# Designing a minibinder against a Hyphomicrobiales transcriptional regulatory protein

Target, possibly one domain of the full protein: MTEVLFVEVLRSWIASLSPGQGGWLGAISDPHIGPALKLIHENPELPWTLSDLGQRVGLGRSVFSARFTKLVGQSMHRYVIERRMAEAAFLLETSDEPIARIASKVGYETAAAFSKLFHRHHGVSPGRYRISRRSDSGERQGDFQGAAVAD

Starting binder, 78 residues: SKELVKLLQATSVAQIRNSKDSRIRAFAAFVLRDALDYAEKNGIVSDEEADKLKKIIKKQKKMTMPEANTVLFQLLSQ

Computed backbone of the complex, before any changes:
Amino acid sequence: MTEVLFVEVLRSWIASLSPGQGGWLGAISDPHIGPALKLIHENPELPWTLSDLGQRVGLGRSVFSARFTKLVGQSMHRYVIERRMAEAAFLLETSDEPIARIASKVGYETAAAFSKLFHRHHGVSPGRYRISRRSDSGERQGDFQGAAVAD
Amino acid sequence: SKELVKLLQATSVAQIRNSKDSRIRAFAAFVLRDALDYAEKNGIVSDEEADKLKKIIKKQKKMTMPEANTVLFQLLSQ
């Protein structure tokens, strides 16, 4: 019953898609912004500018900036930061790479600049983030709020 | 676009409830959340129907759009 209702809701929503529609579905389906999002996802470390990404997807800078913000709901630069912070978190959880190496991989010249942004975004330092995730079993994932246990 | 529609259409309550990967569960909940918002605004579901679906979604961590797109593009690359 709930599964049938979900299918109906989903089909209606997908069928509503129209050119220039905002929201997530509109953004990922847009012939310019969809490819831009893919490029950012695949290359988060690159020093993207509005001009460079706009040119890649066939738009001038001003049109690209306005269209990106309208459909995605935030600026391209903020989006790139959020993507980089998510990638960094993944690398911290899945590897032993030094913090400075991770910073470089996600596009920051210094570990200090990276660590400040990471702390702002995640509420803890990269080092503390790694320690907390390594001690965490999957069963505590939803309740973990910062590093409560040092040992 | 055709691959995107297929992927979205395959999203299910089972993914939200049963996937071993918490990111897949959260992504499926993200998709349903957007679809449900549309359905409510357009009278496609009753308040009672919407509440049933919301209870399923609320168990999952909210994703940002960059987080959801990370999962999306990983799934589409397969």

The site is mostly helical. Binder helices 1 and 2 lie against a largely hydrophobic stretch near the target's N terminus, while helix 4 reaches toward target H41 and Y79. All structures and binding outcomes here are computed, and none is measured. Each candidate changes the best design so far and is compared with it.

## The first helix

What does A14E do in helix 1?

Result: Predicted binding is about the same, and the change is not kept. Neither alanine nor glutamate makes a lasting contact with the target, which probably explains why the added charge is tolerated.

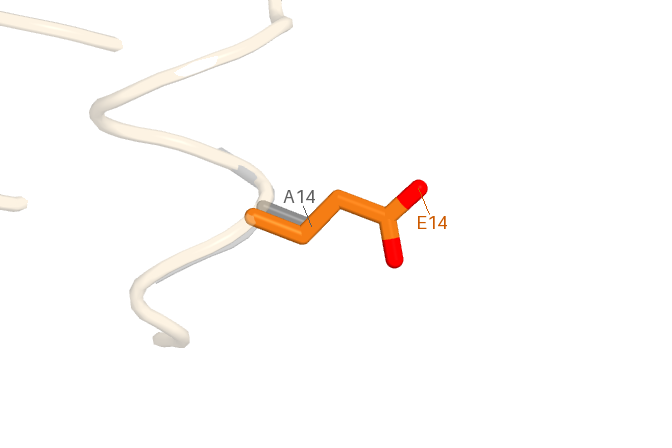
Close-up of A14E, with no target residue near enough to draw; in the close-ups, old side chains are gray, new ones orange and target residues blue. The close-ups each come from a single predicted structure, whose polar contacts are dashed; the discussion ignores those that don't recur across predictions.

What about S12A, in the same helix?

Result: Predicted binding is stronger, and S12A is carried forward. The serine has no regular partner, whereas alanine rests against target F6. The binder also shifts: its L4 and V5 move onto target W13, giving up target I28 and I14 respectively. A methyl group plausibly suits the aromatic ring better than a hydroxyl does, though the new pose may contribute too.

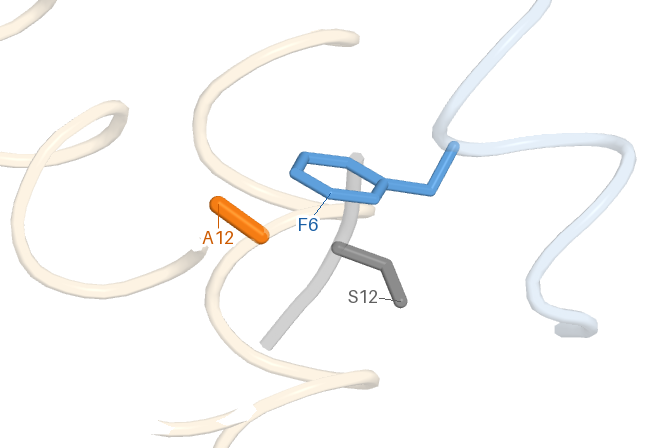
S12A with target F6, the old binder overlaid on the new pose.

## Around target W24

How does A68H fare in helix 4?

Result: It is predicted to impair binding and is dropped. Alanine sits against target W24, but histidine holds no contact, and binder L72 loses target I14. The larger, more polar ring may not fit where a methyl group does.

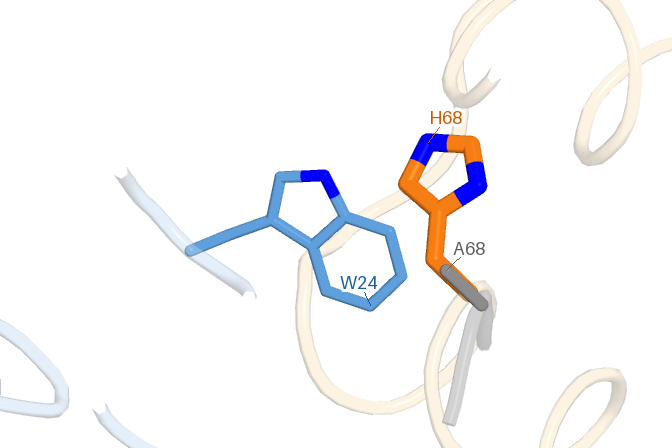
A68H with target W24.

What follows from F30L/D34F in helix 2?

Result: Predicted binding is weaker, so neither change is kept. Leucine still touches target W24. At binder position 34, phenylalanine adds contact with target W13 but cannot make aspartate's hydrogen bond to the W24 backbone. Binder V5 and Y38 both lose W13. The effects of the two changes cannot be separated.

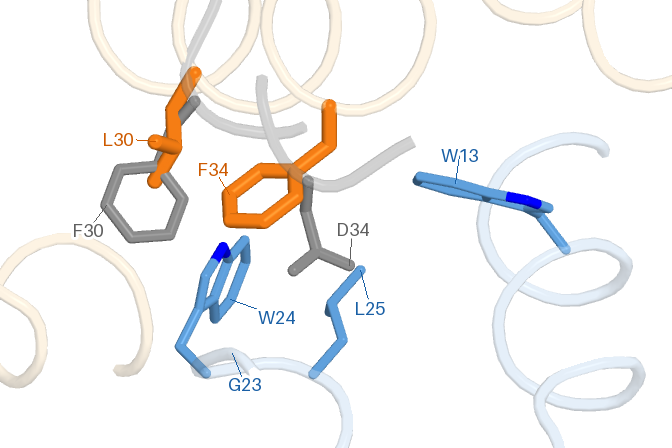
F30L/D34F with target W13, G23, W24 and L25.

And F30T alone?

Result: Predicted binding holds level, and F30 stays. Threonine still reaches target W24, so an aromatic ring seems unnecessary here. That points toward D34F as the problem in the previous candidate, without proving it.

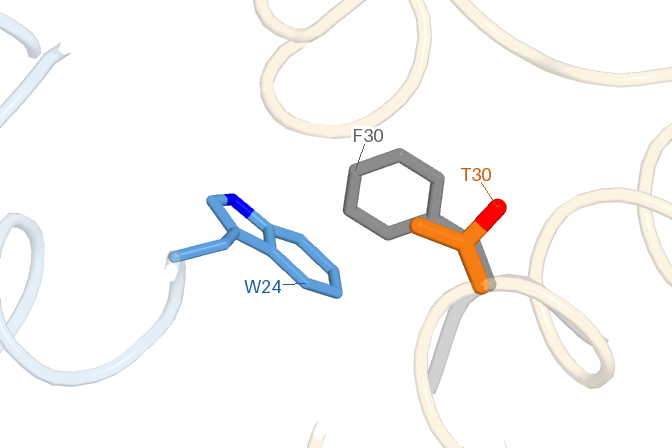
F30T with target W24.

What does F27M do, earlier in helix 2?

Result: It makes little difference to predicted binding and is not kept. Phenylalanine meets target F6, L10 and W24, and methionine retains all but L10. Binder L8, A12 and A28 lose target F6, while binder D34 gains a hydrogen bond to the target L25 backbone, which may compensate.

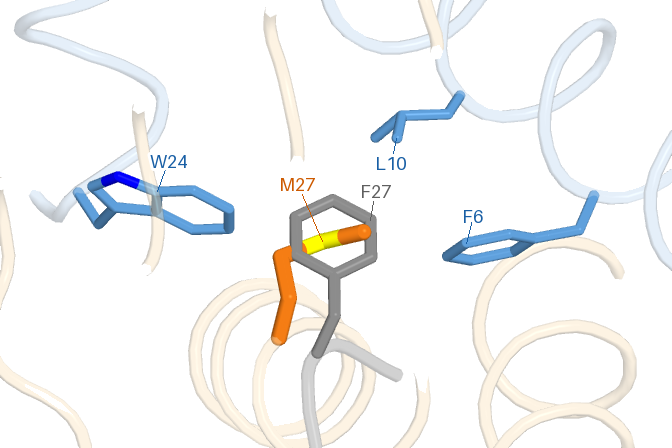
F27M with target F6, L10 and W24.

How does L72E fare in helix 4?

Result: Predicted binding is much weaker, and the change is discarded. Leucine nestles among target L10, I14, W24 and I28, whereas glutamate only grazes I14. Binder T70 also loses its hydrogen bond to target H41. Burying a carboxylate among hydrophobic side chains is costly, which likely explains the drop.

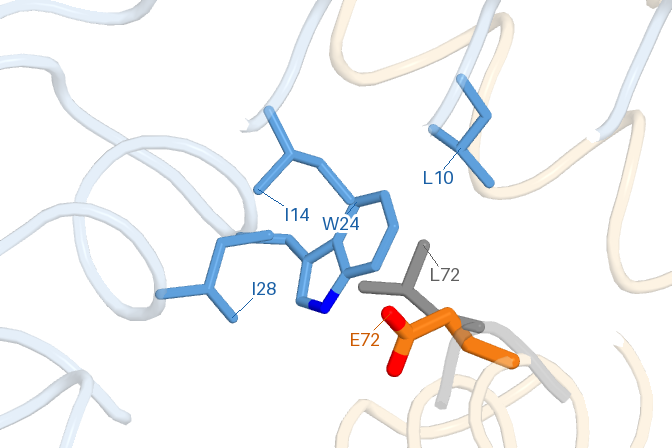
L72E with target L10, I14, W24 and I28.

## Across helices 1, 2 and 4

What happens with S1N/Q15D, at the binder's N terminus and in helix 1?

Result: The pair is predicted to impair binding and is dropped. Binder position 1 loses a faint touch with target W13. Glutamine 15 hydrogen-bonds to the target T2 backbone, while aspartate bonds to T2 and the E3 backbone; both lie against target E3 and F6. A negative charge beside E3 could be unfavorable, but neither change is isolated.

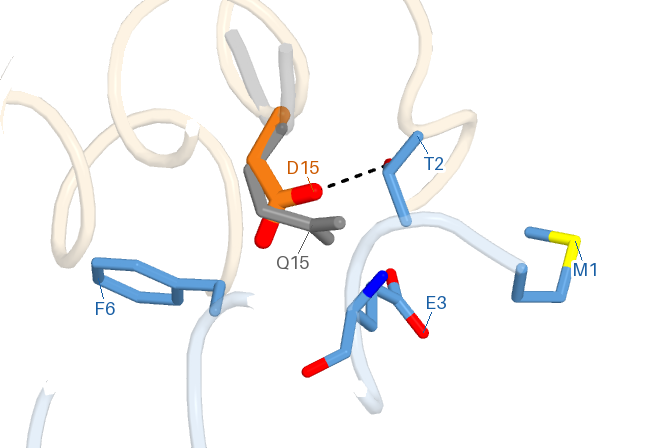
Q15D with target M1, T2, E3 and F6.

What about F27V in helix 2?

Result: Predicted binding is essentially unchanged, and F27 stays. Valine gives up target F6 and L10 and merely brushes W24. As with methionine, binder D34 gains a bond to the target L25 backbone. Despite its broad contacts, the phenylalanine appears replaceable.

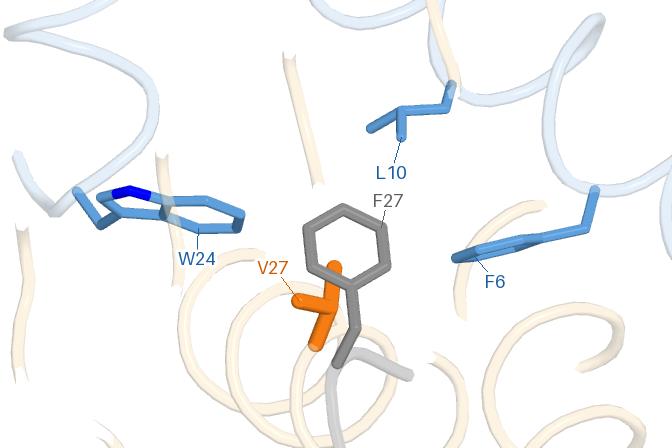
F27V with target F6, L10 and W24.

How does A10V/F73L, in helices 1 and 4, compare?

Result: Predicted binding is far weaker, and both changes are dropped. Binder position 10 has no lasting target contact in either form. F73 spans target L37, K38 and H41, but leucine retains only H41, making it the likelier cause.

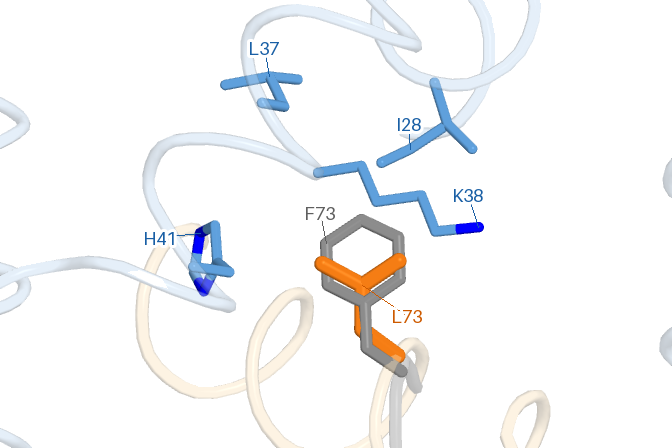
F73L with target I28, L37, K38 and H41.

What does D34E/L72I do in helices 2 and 4?

Result: It is predicted to impair binding, so it is set aside. Glutamate stays against target W24 but loses the backbone hydrogen bond. Isoleucine keeps target L10 and W24 while losing I14 and I28, perhaps because it branches closer to the backbone than leucine. Either change could be responsible.

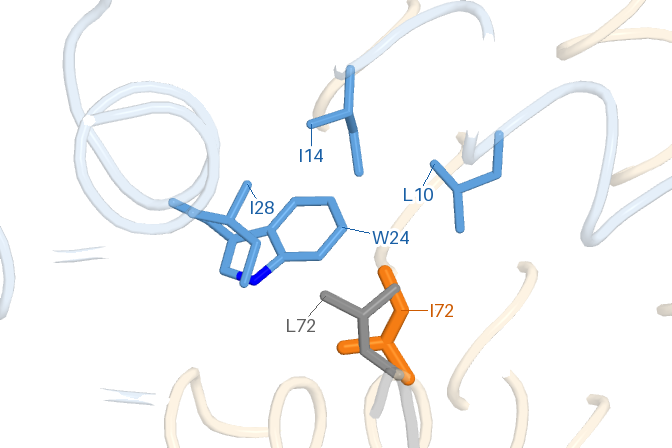
L72I with target L10, I14, W24 and I28.

What about T11K in helix 1?

Result: Predicted binding hardly moves, and T11 stays. Lysine keeps target F6 and trades L5 for V9, while binder A12 loses F6. Lysine's long hydrocarbon stem can presumably supply the nonpolar contact.

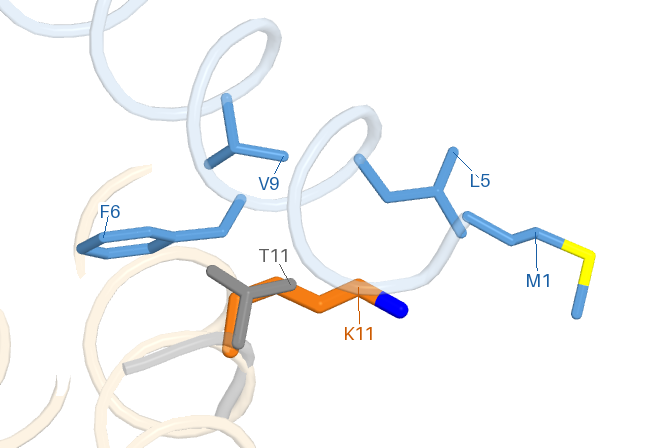
T11K with target M1, L5, F6 and V9.

How does D34N fare in helix 2?

Result: Predicted binding is similar, and the change is not kept. Asparagine touches target W24 without the backbone hydrogen bond, while binder Y38 gains target L17 and L25. The bond thus looks dispensable. This casts suspicion on L72I in the earlier pair, although glutamate's extra length could also matter.

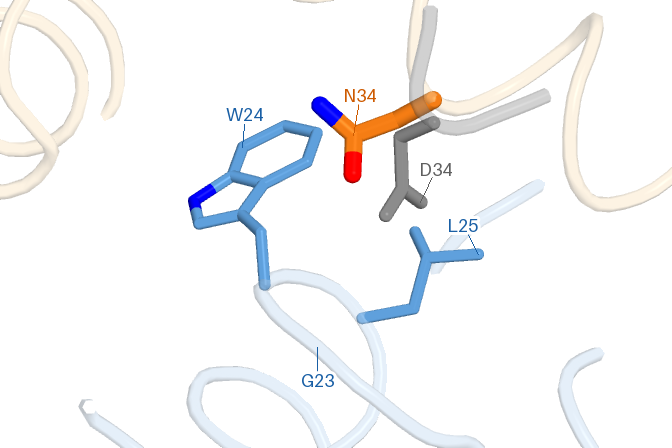
D34N with target G23, W24 and L25.

And F73L by itself, in helix 4?

Result: Predicted binding is much weaker, and F73 stays. Leucine again keeps target H41 and loses L37 and K38, so this change is enough to account for the drop with A10V/F73L. Hydrophobicity alone seems insufficient here; the ring's reach probably matters.

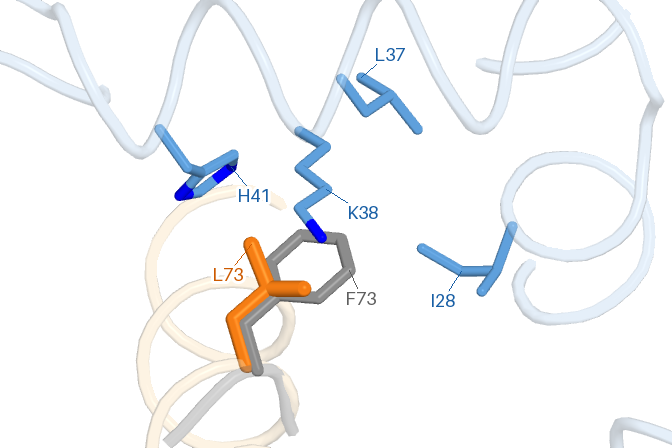
F73L alone, with target I28, L37, K38 and H41.

## Helix 4 and the rest of the interface

What does P66V do near the start of helix 4?

Result: It is predicted to improve binding and joins S12A in the best design so far. Valine preserves proline's contacts with target Y79 and E82 and adds R83. Its methyl groups may fit against the nonpolar stems of these charged residues, and it also restores a backbone NH.

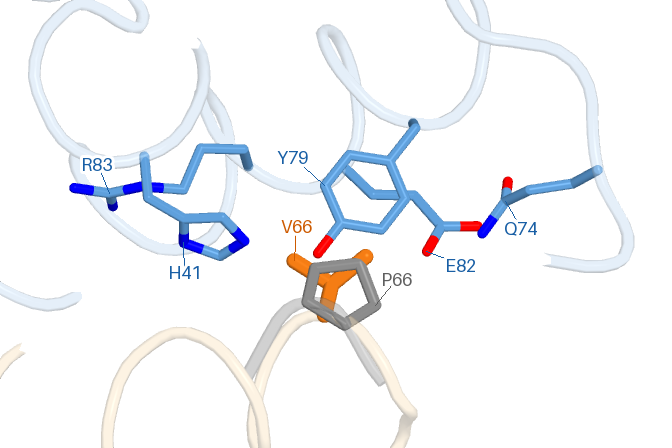
P66V with target H41, Q74, Y79, E82 and R83.

What about T70S, a turn further along?

Result: Predicted binding stays about level, and T70 is retained. Both side chains hydrogen-bond to target H41, suggesting that threonine's methyl group adds little.

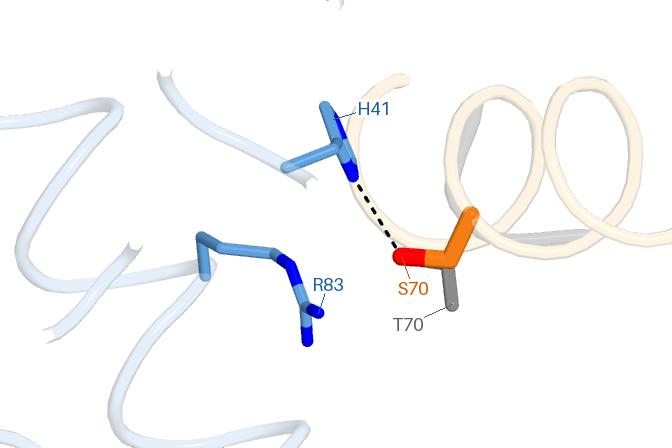
T70S with target H41 and R83.

How does Q15W fare in helix 1?

Result: Predicted binding is far weaker, and the change is discarded. Tryptophan touches target T2, E3 and F6 but loses glutamine's hydrogen bonds to the T2 side chain and backbone. Binder A28 also loses F6. Lost bonds and added bulk may both contribute, though the earlier aspartate candidate suggests that hydrogen bonding alone is no guarantee.

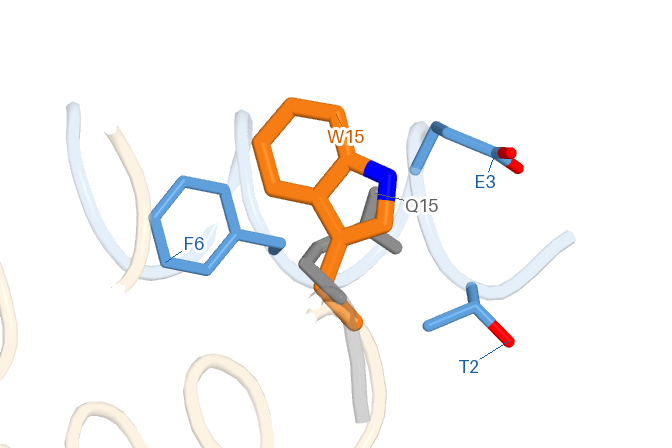
Q15W with target T2, E3 and F6.

What follows from F30Y/N69T, in helices 2 and 4?

Result: Predicted binding is stronger, and both changes are kept. Tyrosine lies against target W24, as phenylalanine does. Threonine retains asparagine's hydrogen bond to W24 and contact with target H41, but loses the bond to target Y79. These contacts do not explain the gain, and neither change can take the credit alone.

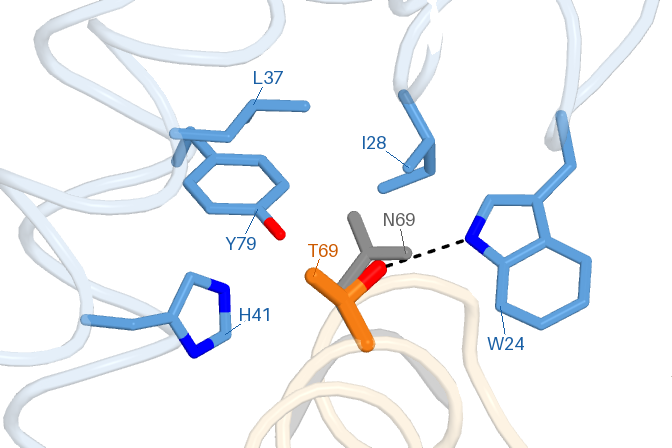
N69T with target W24, I28, L37, H41 and Y79.

## What this target wants from a binder

The best design overall carries S12A/F30Y/P66V/N69T. Its predicted binding is much stronger than the starting binder's, and its interface is modelled with confidence.

Final binder: SKELVKLLQATAVAQIRNSKDSRIRAFAAYVLRDALDYAEKNGIVSDEEADKLKKIIKKQKKMTMVEATTVLFQLLSQ

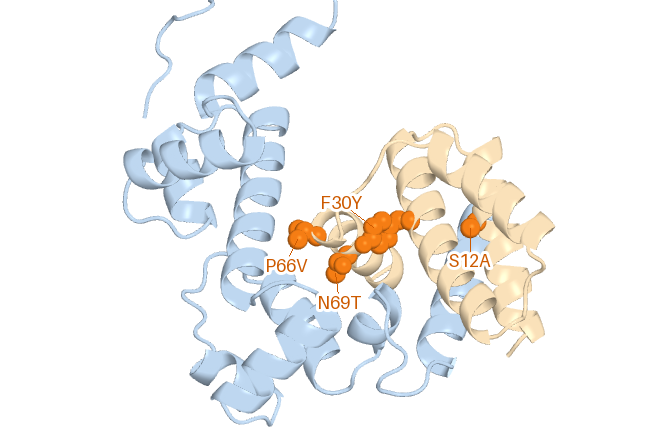
The final complex, with the target pale blue, the binder pale orange and side chains that differ from the start as orange spheres.

The predictions favor a hydrophobic anchor on binder helix 4: leucine at 72 among target L10, I14, W24 and I28, and phenylalanine at 73 across target L37, K38 and H41. Nearby, they favor alanine at binder position 68 against target W24 and valine at 66 against target Y79, E82 and R83. Either threonine or serine at 70 can bond to target H41. Binder Y30 and T69, both touching target W24, are supported as a pair.

On helix 1, the predictions favor alanine at 12 beside target F6 and glutamine at 15 bonding to target T2. Binder positions 11, 14, 27 and 30 tolerate quite different side chains, and 34 accepts asparagine.

The clearest things to avoid are glutamate at 72, leucine at 73 and tryptophan at 15, followed by histidine at 68.